How can a small protein cover a site rich in aromatic and aliphatic side chains while also satisfying the charged residues and backbone groups scattered among them? That is the problem posed by this target, a lipid/polyisoprenoid-binding YceI-like domain-containing protein from the Terrabacteria group. All structures and outcomes here are computed predictions, not measurements, and real binding may differ.

Target sequence: MAKSVWVVDNSHSLVEFAVRHMMIATVKGRFTQVEGRIEVDPADITGAYFEGSVPVASINTADSARDDHLRSADFFDAQNYPTLTFKSTKVERAGDGYKLTGDLTIRGVTKPVTFDLEFAGVGKDPWGNEKIGFSATGKINRKDFGLTWNAVLETGGVLVGEEVKIELHLEAARQA

Starting minibinder, 63 residues: EPFFDFSKFSKEQLEEMLEELEKEFREAVENDDFDGAGGYLAYFILYSLVKYDIMQELKKFDQ

The predicted pose of the binder on its target:
Amino acid sequence: MAKSVWVVDNSHSLVEFAVRHMMIATVKGRFTQVEGRIEVDPADITGAYFEGSVPVASINTADSARDDHLRSADFFDAQNYPTLTFKSTKVERAGDGYKLTGDLTIRGVTKPVTFDLEFAGVGKDPWGNEKIGFSATGKINRKDFGLTWNAVLETGGVLVGEEVKIELHLEAARQA
Amino acid sequence: EPFFDFSKFSKEQLEEMLEELEKEFREAVENDDFDGAGGYLAYFILYSLVKYDIMQELKKFDQ
């Protein structure tokens, strides 16, 4: 069966991030808009191609002053680099799920990233439209974060959160 | 509200932290040191949030 094209449904998709610190508080932010498409045969996820973009301007950390700074040239630089982009290069089986690898571009710098990908299935919405679902997660932990300033922070008694988690929950509608 | 509490540090400590943060971020990008799942995106977000909170605390010494 040939691959079909599925267009990401922004209203039923999430791109969010969280910083977890010792189970006391989880601080969350999100990008409130996402566009993308998925080329996949649902019978063989390993052949899938994922492409997406996220407007930097849609960043929302629930603090308008912080969000303005994150859009500025000191951070994401939305004026010159208005979107984060991802284009997959490989999907592999990994245990009960998959690894999704692709090229992520932030502020003009492209790096390969890998997410843990879960296929949620194909179904129909209440209006009969065919939908496909995926969840993707990625994280870094304390050991990946700041060996040098980790020592400074420990001297000062500050513990940065143990992990930063990225969560993508994607729902897409069949186009063709 | 800040993601991280840097309020107990002196101005000099905060300046040192910021310098080390920038150096480490630059080195991570140059060395492609993002071998965690979702690493580059997660690291860029963490760096940005930490940097912003340090900068906001530093502003208090300029008033």

Each round applies its edits to the baseline, the best binder design so far.

## Round 1

Q: Binder Ile45, in helix 2, rests against target Phe17. Would the Ile45→Lys variant bind more weakly than the baseline, or more strongly?

A: Far more weakly, by prediction, and the edit is dropped. The variant cannot be placed reliably on the target. A likely cause is the cost of burying a charge where a hydrocarbon side chain meets an aromatic ring.

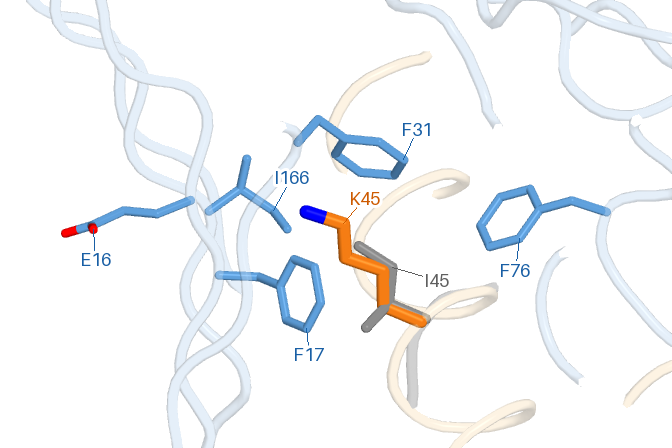
Ile45→Lys laid onto the earlier design's pose, with the old side chain gray, the new one orange, and target residues including Phe17, Phe31 and Ile166 blue. Each close-up shows one of several predicted models, with close polar atoms joined by dashes; the text goes by what most predictions agree on, which may be fewer bonds.

## Round 2

Q: In the binder's loop between the helices, Asp32 forms a salt bridge with target Lys111, and Ala37 shares a backbone hydrogen bond with target Lys139. Rate Asp32→Asn/Ala37→Glu: helps, hurts, or neutral?

A: It is predicted to help, and both edits enter the baseline. Asn32 gives up the salt bridge. Glu37 keeps the backbone bond, pairs with target Lys99 and lies against target Thr114, Phe115, Asp116 and Gly138. These gains may outweigh repulsion from Asp116, though neither edit is tested alone.

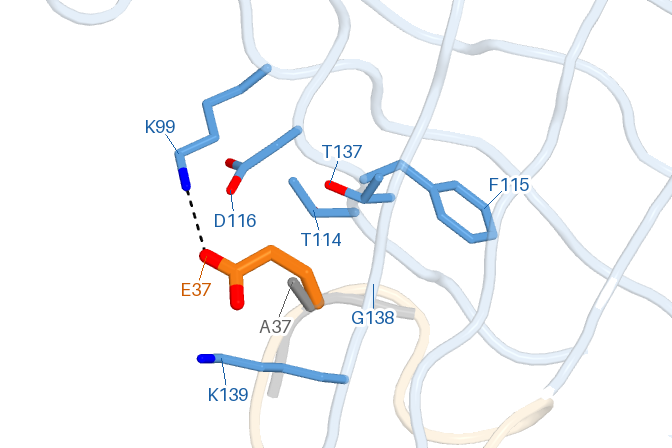
Ala37→Glu with target Lys99, Asp116 and Lys139.

## Round 3

Q: Binder Asn32 grazes target Lys111 and Pro112. Binder Tyr40, in helix 2, covers target Leu104, Ile106, Val109 and Lys111 and hydrogen-bonds to the Ile106 backbone. Is Asn32→Asp/Tyr40→Val worse at binding than the baseline?

A: Yes, it is predicted to be worse, and is discarded. Asp32 restores its salt bridge, but Val40 reaches only target Leu104 and Lys111. Losing the broad ring and its hydrogen bond plausibly costs more than the charge pair returns.

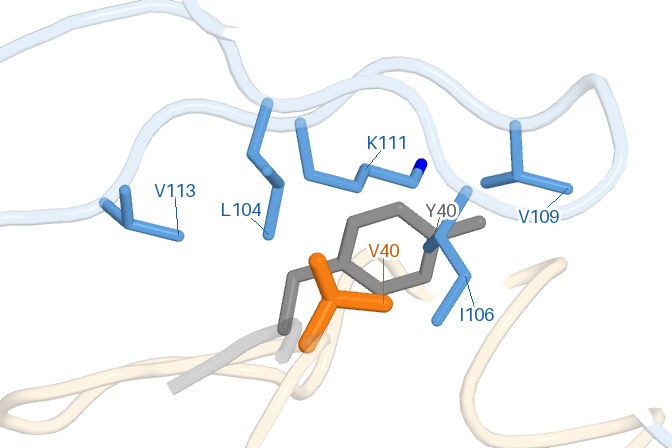
Tyr40→Val with target Leu104, Ile106, Val109 and Lys111.

## Round 4

Q: Binder Asn32 again starts in light contact with target Lys111, and binder Tyr40 on the patch around target Ile106. How does Asn32→Ser/Tyr40→Val bind compared with the baseline?

A: It is expected to bind more weakly, so the baseline stands. Ser32 hydrogen-bonds to target Lys111, while Val40 again loses target Ile106 and Val109. A similar result with a different residue at binder position 32 casts suspicion on the shared valine.

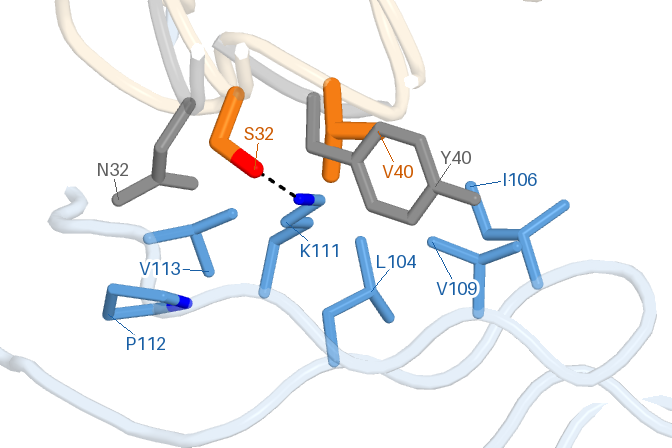
Asn32→Ser/Tyr40→Val with target Leu104, Ile106, Lys111 and Pro112.

## Round 5

Q: Binder Gly39, just before helix 2, only brushes target Val113 and Ile140. What does Gly39→Leu do to the interaction?

A: It loosens the modelled interaction and is not kept. Leucine adds packing against target Phe115, Gly138 and Ile166, but binder Glu37 loses its salt bridge to target Lys99. The loop may need glycine's small size or flexibility to position its neighbors.

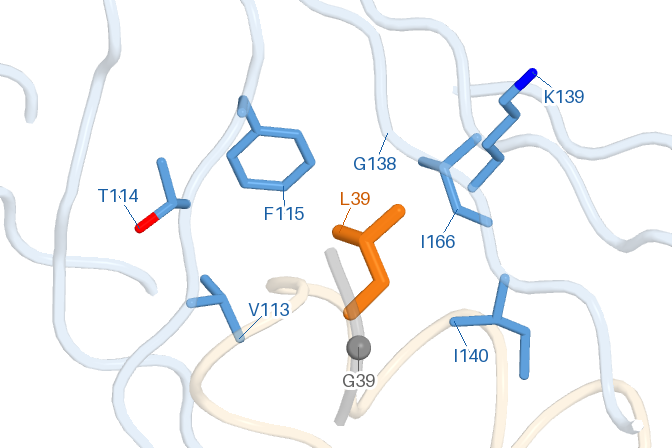
Gly39→Leu with target Phe115, Gly138 and Ile166.

## Round 6

Q: Binder Val50, in helix 2, leans on target Trp149. Would Val50→Thr bind more weakly than the baseline, or more strongly?

A: More strongly, the prediction says, and Thr50 is carried forward. Threonine has nearly valine's shape and stays against Trp149, while gaining a hydrogen bond to target Arg142. Adding a polar partner without sacrificing packing probably explains the gain.

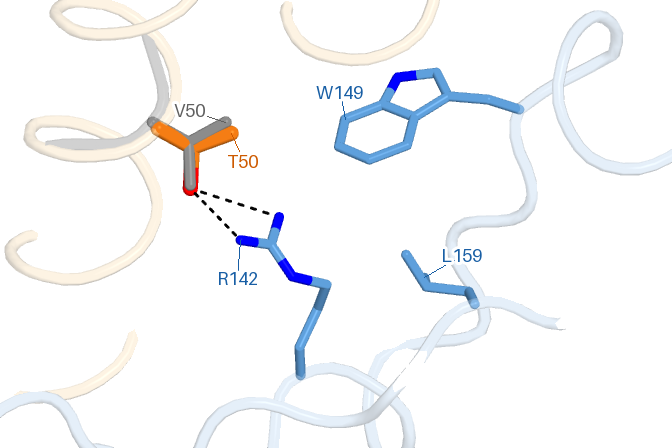
Val50→Thr with target Arg142, Trp149 and Leu159.

## Round 7

Q: Binder Tyr43, in helix 2, contacts target Phe145. Rate Tyr43→Asn: helps, hurts, or neutral?

A: Neutral in the prediction, so tyrosine stays. The smaller asparagine still reaches Phe145, suggesting that this position depends little on an aromatic ring.

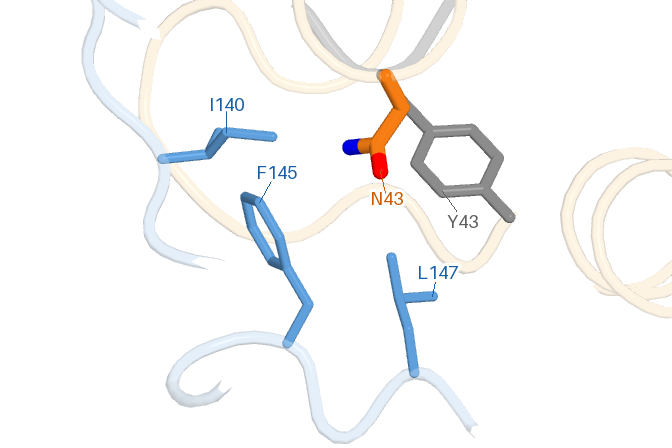
Tyr43→Asn with target Ile140, Phe145 and Leu147.

## Round 8

Q: In binder helix 2, Tyr47 has no stable target partner, and Lys51 lies along target Phe75. Is Tyr47→Leu/Lys51→His worse at binding than the baseline?

A: Yes, computed binding is worse, and both edits are dropped. Leu47 reaches target Phe145, and His51 keeps Phe75. Farther away, binder Phe6 loses target Trp149, and binder Phe9 and Gln13 lose target Ala151. That rearrangement may matter, but other contacts form too, leaving the cause unclear.

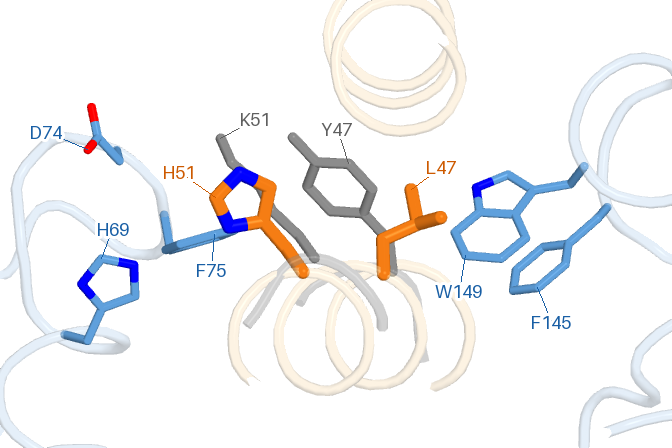
Tyr47→Leu/Lys51→His with target Phe75, Phe145 and Trp149.

## Round 9

Q: Phe6, in the binder's N-terminal loop, touches target Trp149. How does Phe6→Met bind compared with the baseline?

A: It is predicted to bind about as well, and the baseline is unchanged. Methionine finds no lasting partner, so the ring's contact with Trp149 seems to contribute little.

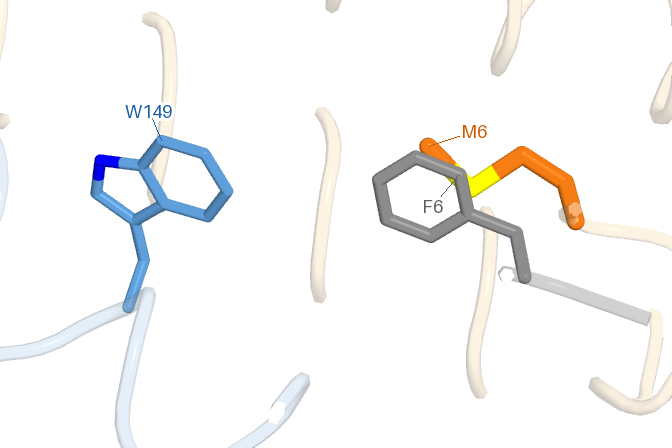
Phe6→Met with target Trp149.

## Round 10

Q: Binder Glu24, in helix 1, meets target Leu147, while binder Leu46, in helix 2, meets target Arg142 and Val164. What does Glu24→Phe/Leu46→Tyr do to the interaction?

A: Nothing notable; the modelled interaction holds, and neither edit is adopted. Phe24 adds target Phe145, and Tyr46 adds target Leu147 and Glu162. Losses elsewhere, including the backbone hydrogen bond from binder Met17 to target Trp149, may offset the larger rings.

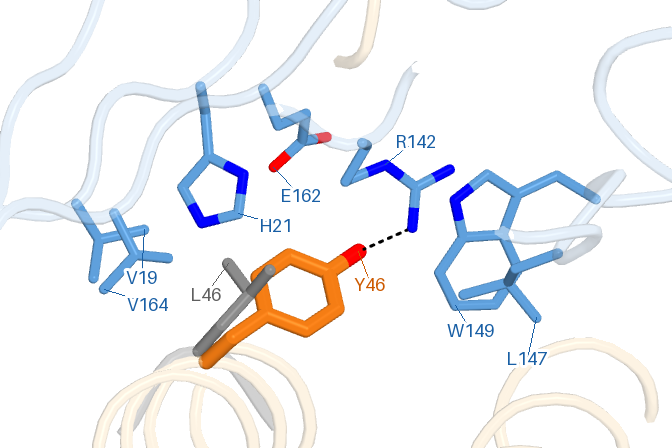
Leu46→Tyr with target Arg142, Leu147, Glu162 and Val164.

## Round 11

Q: The binder's terminal Glu1 sits near the like charge of target Asp63, and its Gln13, in helix 1, touches target Ala151. Would Glu1→Tyr/Gln13→Phe bind more weakly than the baseline, or more strongly?

A: Much more weakly, by prediction, and the pair is rejected. Tyr1 makes a backbone hydrogen bond to target Arg66, and Phe13 settles on target Val152. Binder Phe6 and Met17 lose interactions with target Trp149, as does binder Phe9 with target Ala151. Added bulk may unsettle this region, though the blame cannot be assigned to either edit.

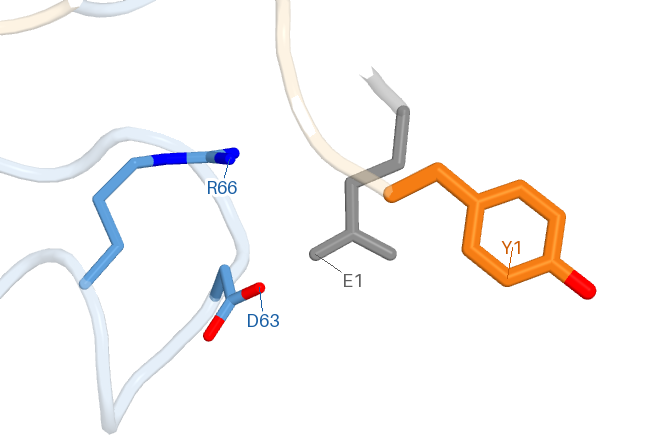
Glu1→Tyr with target Asp63 and Arg66.

## Round 12

Q: Binder Glu16, in helix 1, skims target Asn150, and binder Met55, in helix 2, skims target Asp74. Rate Glu16→Tyr/Met55→Val: helps, hurts, or neutral?

A: It is predicted to hurt badly, and the baseline stays. No dependable bound arrangement emerges, and the faint original contacts do not explain why. Both replacements generally favor helices less than the originals, which might contribute.

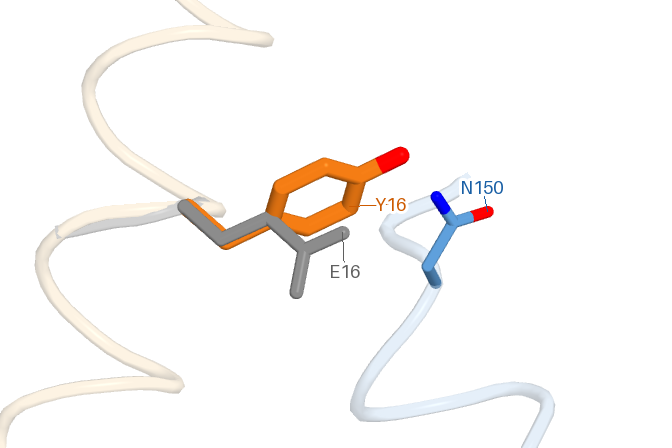
Glu16→Tyr laid onto the earlier design's pose, with target Asn150.

## Round 13

Q: Binder Ser48, in helix 2, sits against target Phe75. Is Ser48→Val worse at binding than the baseline?

A: No, it is predicted to be better, and Val48 joins the baseline. Valine contacts target Leu70 and Phe76 as well as Phe75. This nonpolar cluster probably suits a branched hydrocarbon better than a hydroxyl group.

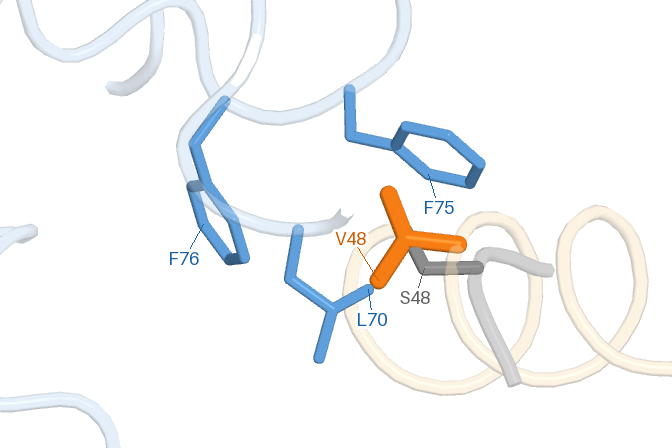
Ser48→Val with target Leu70, Phe75 and Phe76.

## Round 14

Q: Lys8, in the binder's N-terminal loop, has no persistent target contact. How does Lys8→Gln bind compared with the baseline?

A: Expected binding is about the same, and lysine remains. Glutamine also stays clear of the target, which likely explains why removing the charge matters little.

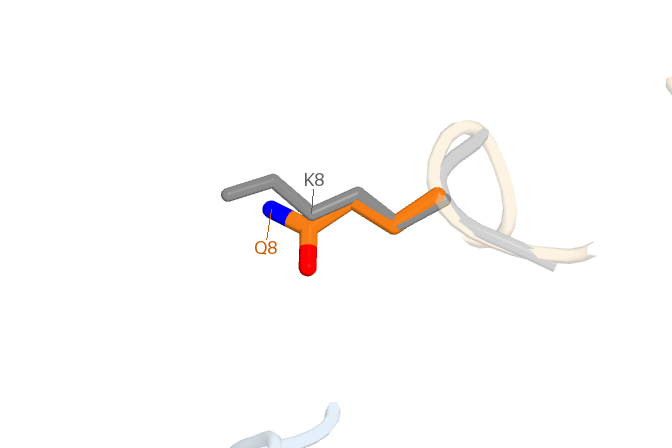
Lys8→Gln, with no target residue close enough to be drawn.

## Round 15

Q: Binder Glu1 now hydrogen-bonds through its backbone to target Arg66, and binder Ala42, in helix 2, touches target Ile140 and Ile166. What does Glu1→Pro/Ala42→Val do to the interaction?

A: It tightens the predicted interaction, and both edits are kept. Pro1 preserves the backbone bond, while Val42 retains both isoleucines and adds target Gly138 and Lys139. Fuller packing against this strand is a plausible reason, although proline may share the credit.

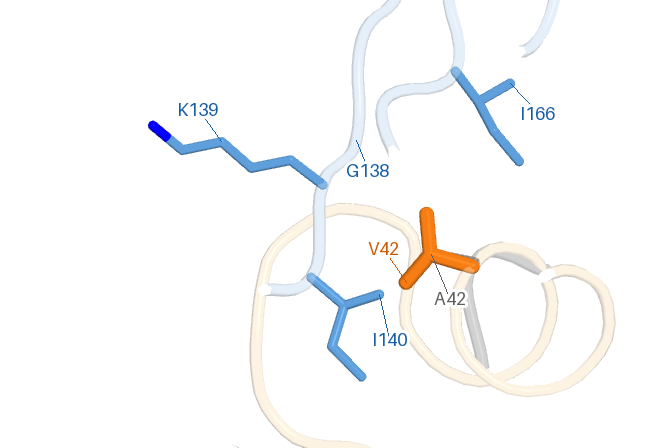
Ala42→Val with target Gly138, Lys139, Ile140 and Ile166.

## Round 16

Q: Binder Glu37 engages target Lys99, Asp116 and Lys139, while binder Tyr40 still covers target Leu104, Ile106, Val109 and Lys111. Would Glu37→Asp/Tyr40→Val bind more weakly than the baseline, or more strongly?

A: Weaker binding is expected, so neither edit is kept. Asp37 retains the Lys99 salt bridge but loses a hydrogen bond to the target's Asp116 backbone. Val40 loses Val109 and the bond to the target's Ile106 backbone. Both side chains appear too short to do their predecessors' work.

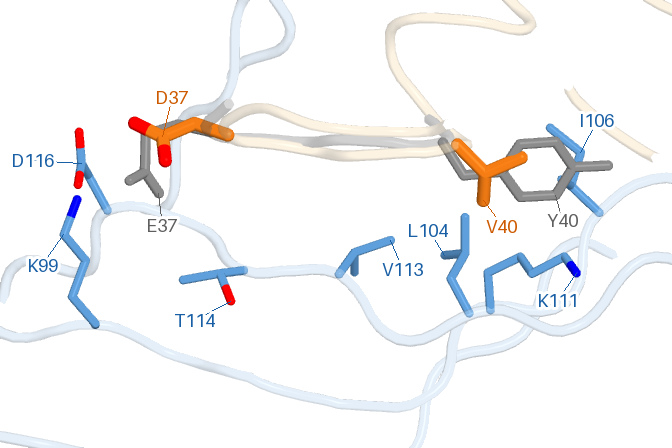
Glu37→Asp/Tyr40→Val with target Lys99, Ile106, Lys111 and Asp116.

## Round 17

Q: In binder helix 2, Val42 contacts target Gly138, Lys139, Ile140 and Ile166, and Phe44 contacts target Phe76, Ile106 and Arg107. Rate Val42→Ala/Phe44→Tyr: helps, hurts, or neutral?

A: It hurts predicted binding and is set aside. Ala42 gives up Gly138 and Lys139. Tyr44 gains a hydrogen bond to the target's Phe75 backbone but loses Arg107. Reduced packing, the cost of burying a hydroxyl, or both could be responsible.

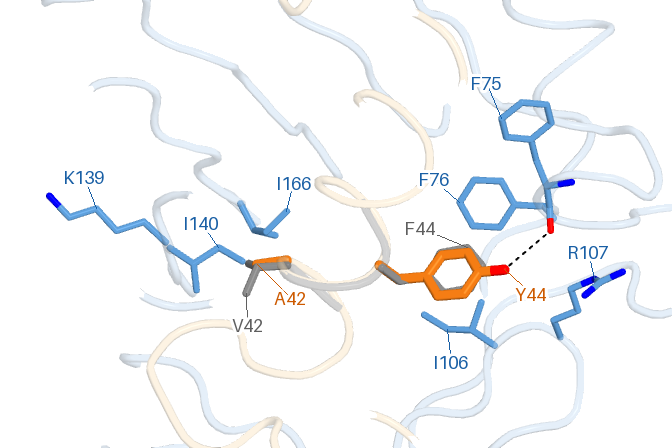
Val42→Ala/Phe44→Tyr with target Phe75, Phe76, Ile106 and Ile140.

## Round 18

Q: Binder Phe6 now rests on target Leu159, and binder Phe44 remains against target Phe76, Ile106 and Arg107. Is Phe6→Ile/Phe44→Arg worse at binding than the baseline?

A: Yes, far worse by prediction, and it is discarded. The binder has no trustworthy placement. Since position 6 tolerates methionine in an earlier baseline, Arg44 is the likelier culprit: it would put a positive charge among nonpolar residues and near target Arg107.

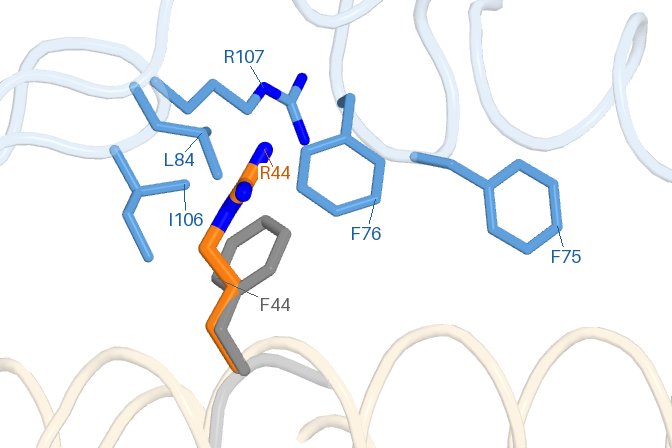
Phe44→Arg laid onto the earlier design's pose, with target Phe76, Ile106 and Arg107.

## Round 19

Q: Phe9, in the binder's N-terminal loop, nestles among target Ala151, Thr155, Val158 and Leu159. How does Phe9→Met bind compared with the baseline?

A: It is predicted to bind far more weakly, so phenylalanine stays. Met9 holds no steady contact and the binder shifts, with its Pro1 losing target Arg66 and its Phe3 losing target Phe17 and Val19. The rigid ring probably anchors this loop in a way that flexible methionine cannot.

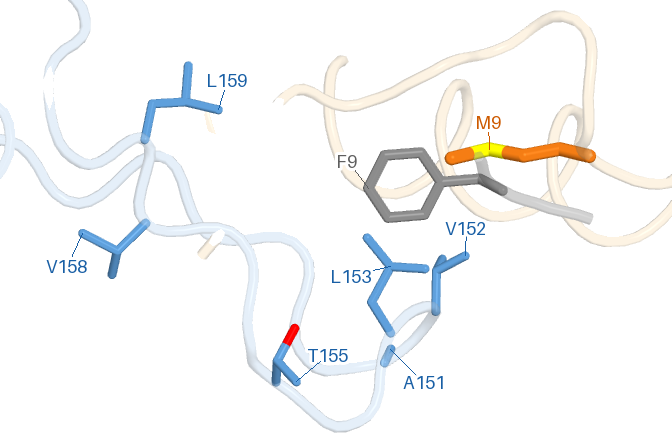
Phe9→Met with target Ala151, Thr155, Val158 and Leu159.

## What this target wants

The best design comes from round 15 and is predicted to bind far better than the start, with a confidently modelled interface. It carries Glu1→Pro/Asp32→Asn/Ala37→Glu/Ala42→Val/Ser48→Val/Val50→Thr.

Final sequence: PPFFDFSKFSKEQLEEMLEELEKEFREAVENNDFDGEGGYLVYFILYVLTKYDIMQELKKFDQ

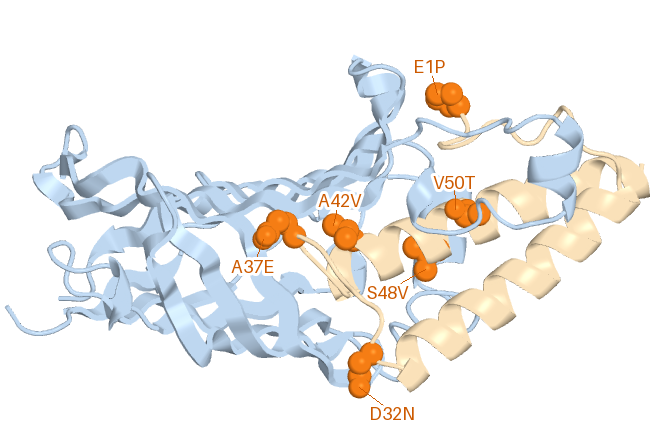
The whole final complex, with the target pale blue, the binder pale orange, and side chains that differ from the start as orange spheres.

The predictions favor a largely nonpolar face on binder helix 2, with Ile45 against target Phe17 and Val48 against target Leu70, Phe75 and Phe76. Binder Tyr40, Val42 and Phe44 also appear to carry the interface, although their evidence comes from paired edits. In the binder's N-terminal loop, an aromatic ring at position 9 is strongly favored over methionine.

Polar groups are favored where they reach a partner: binder Thr50 with target Arg142 and, less certainly, binder Glu37 with target Lys99 and the target's Asp116 backbone. Binder positions 6, 8 and 43 tolerate the single edits tried there.

The predictions argue against positive charge at binder position 45 and probably 44, shrinking Tyr40 to valine, and replacing Gly39 with a bulky residue. They favor modest changes that fit the local chemistry, since extra contacts alone do not reliably improve a design.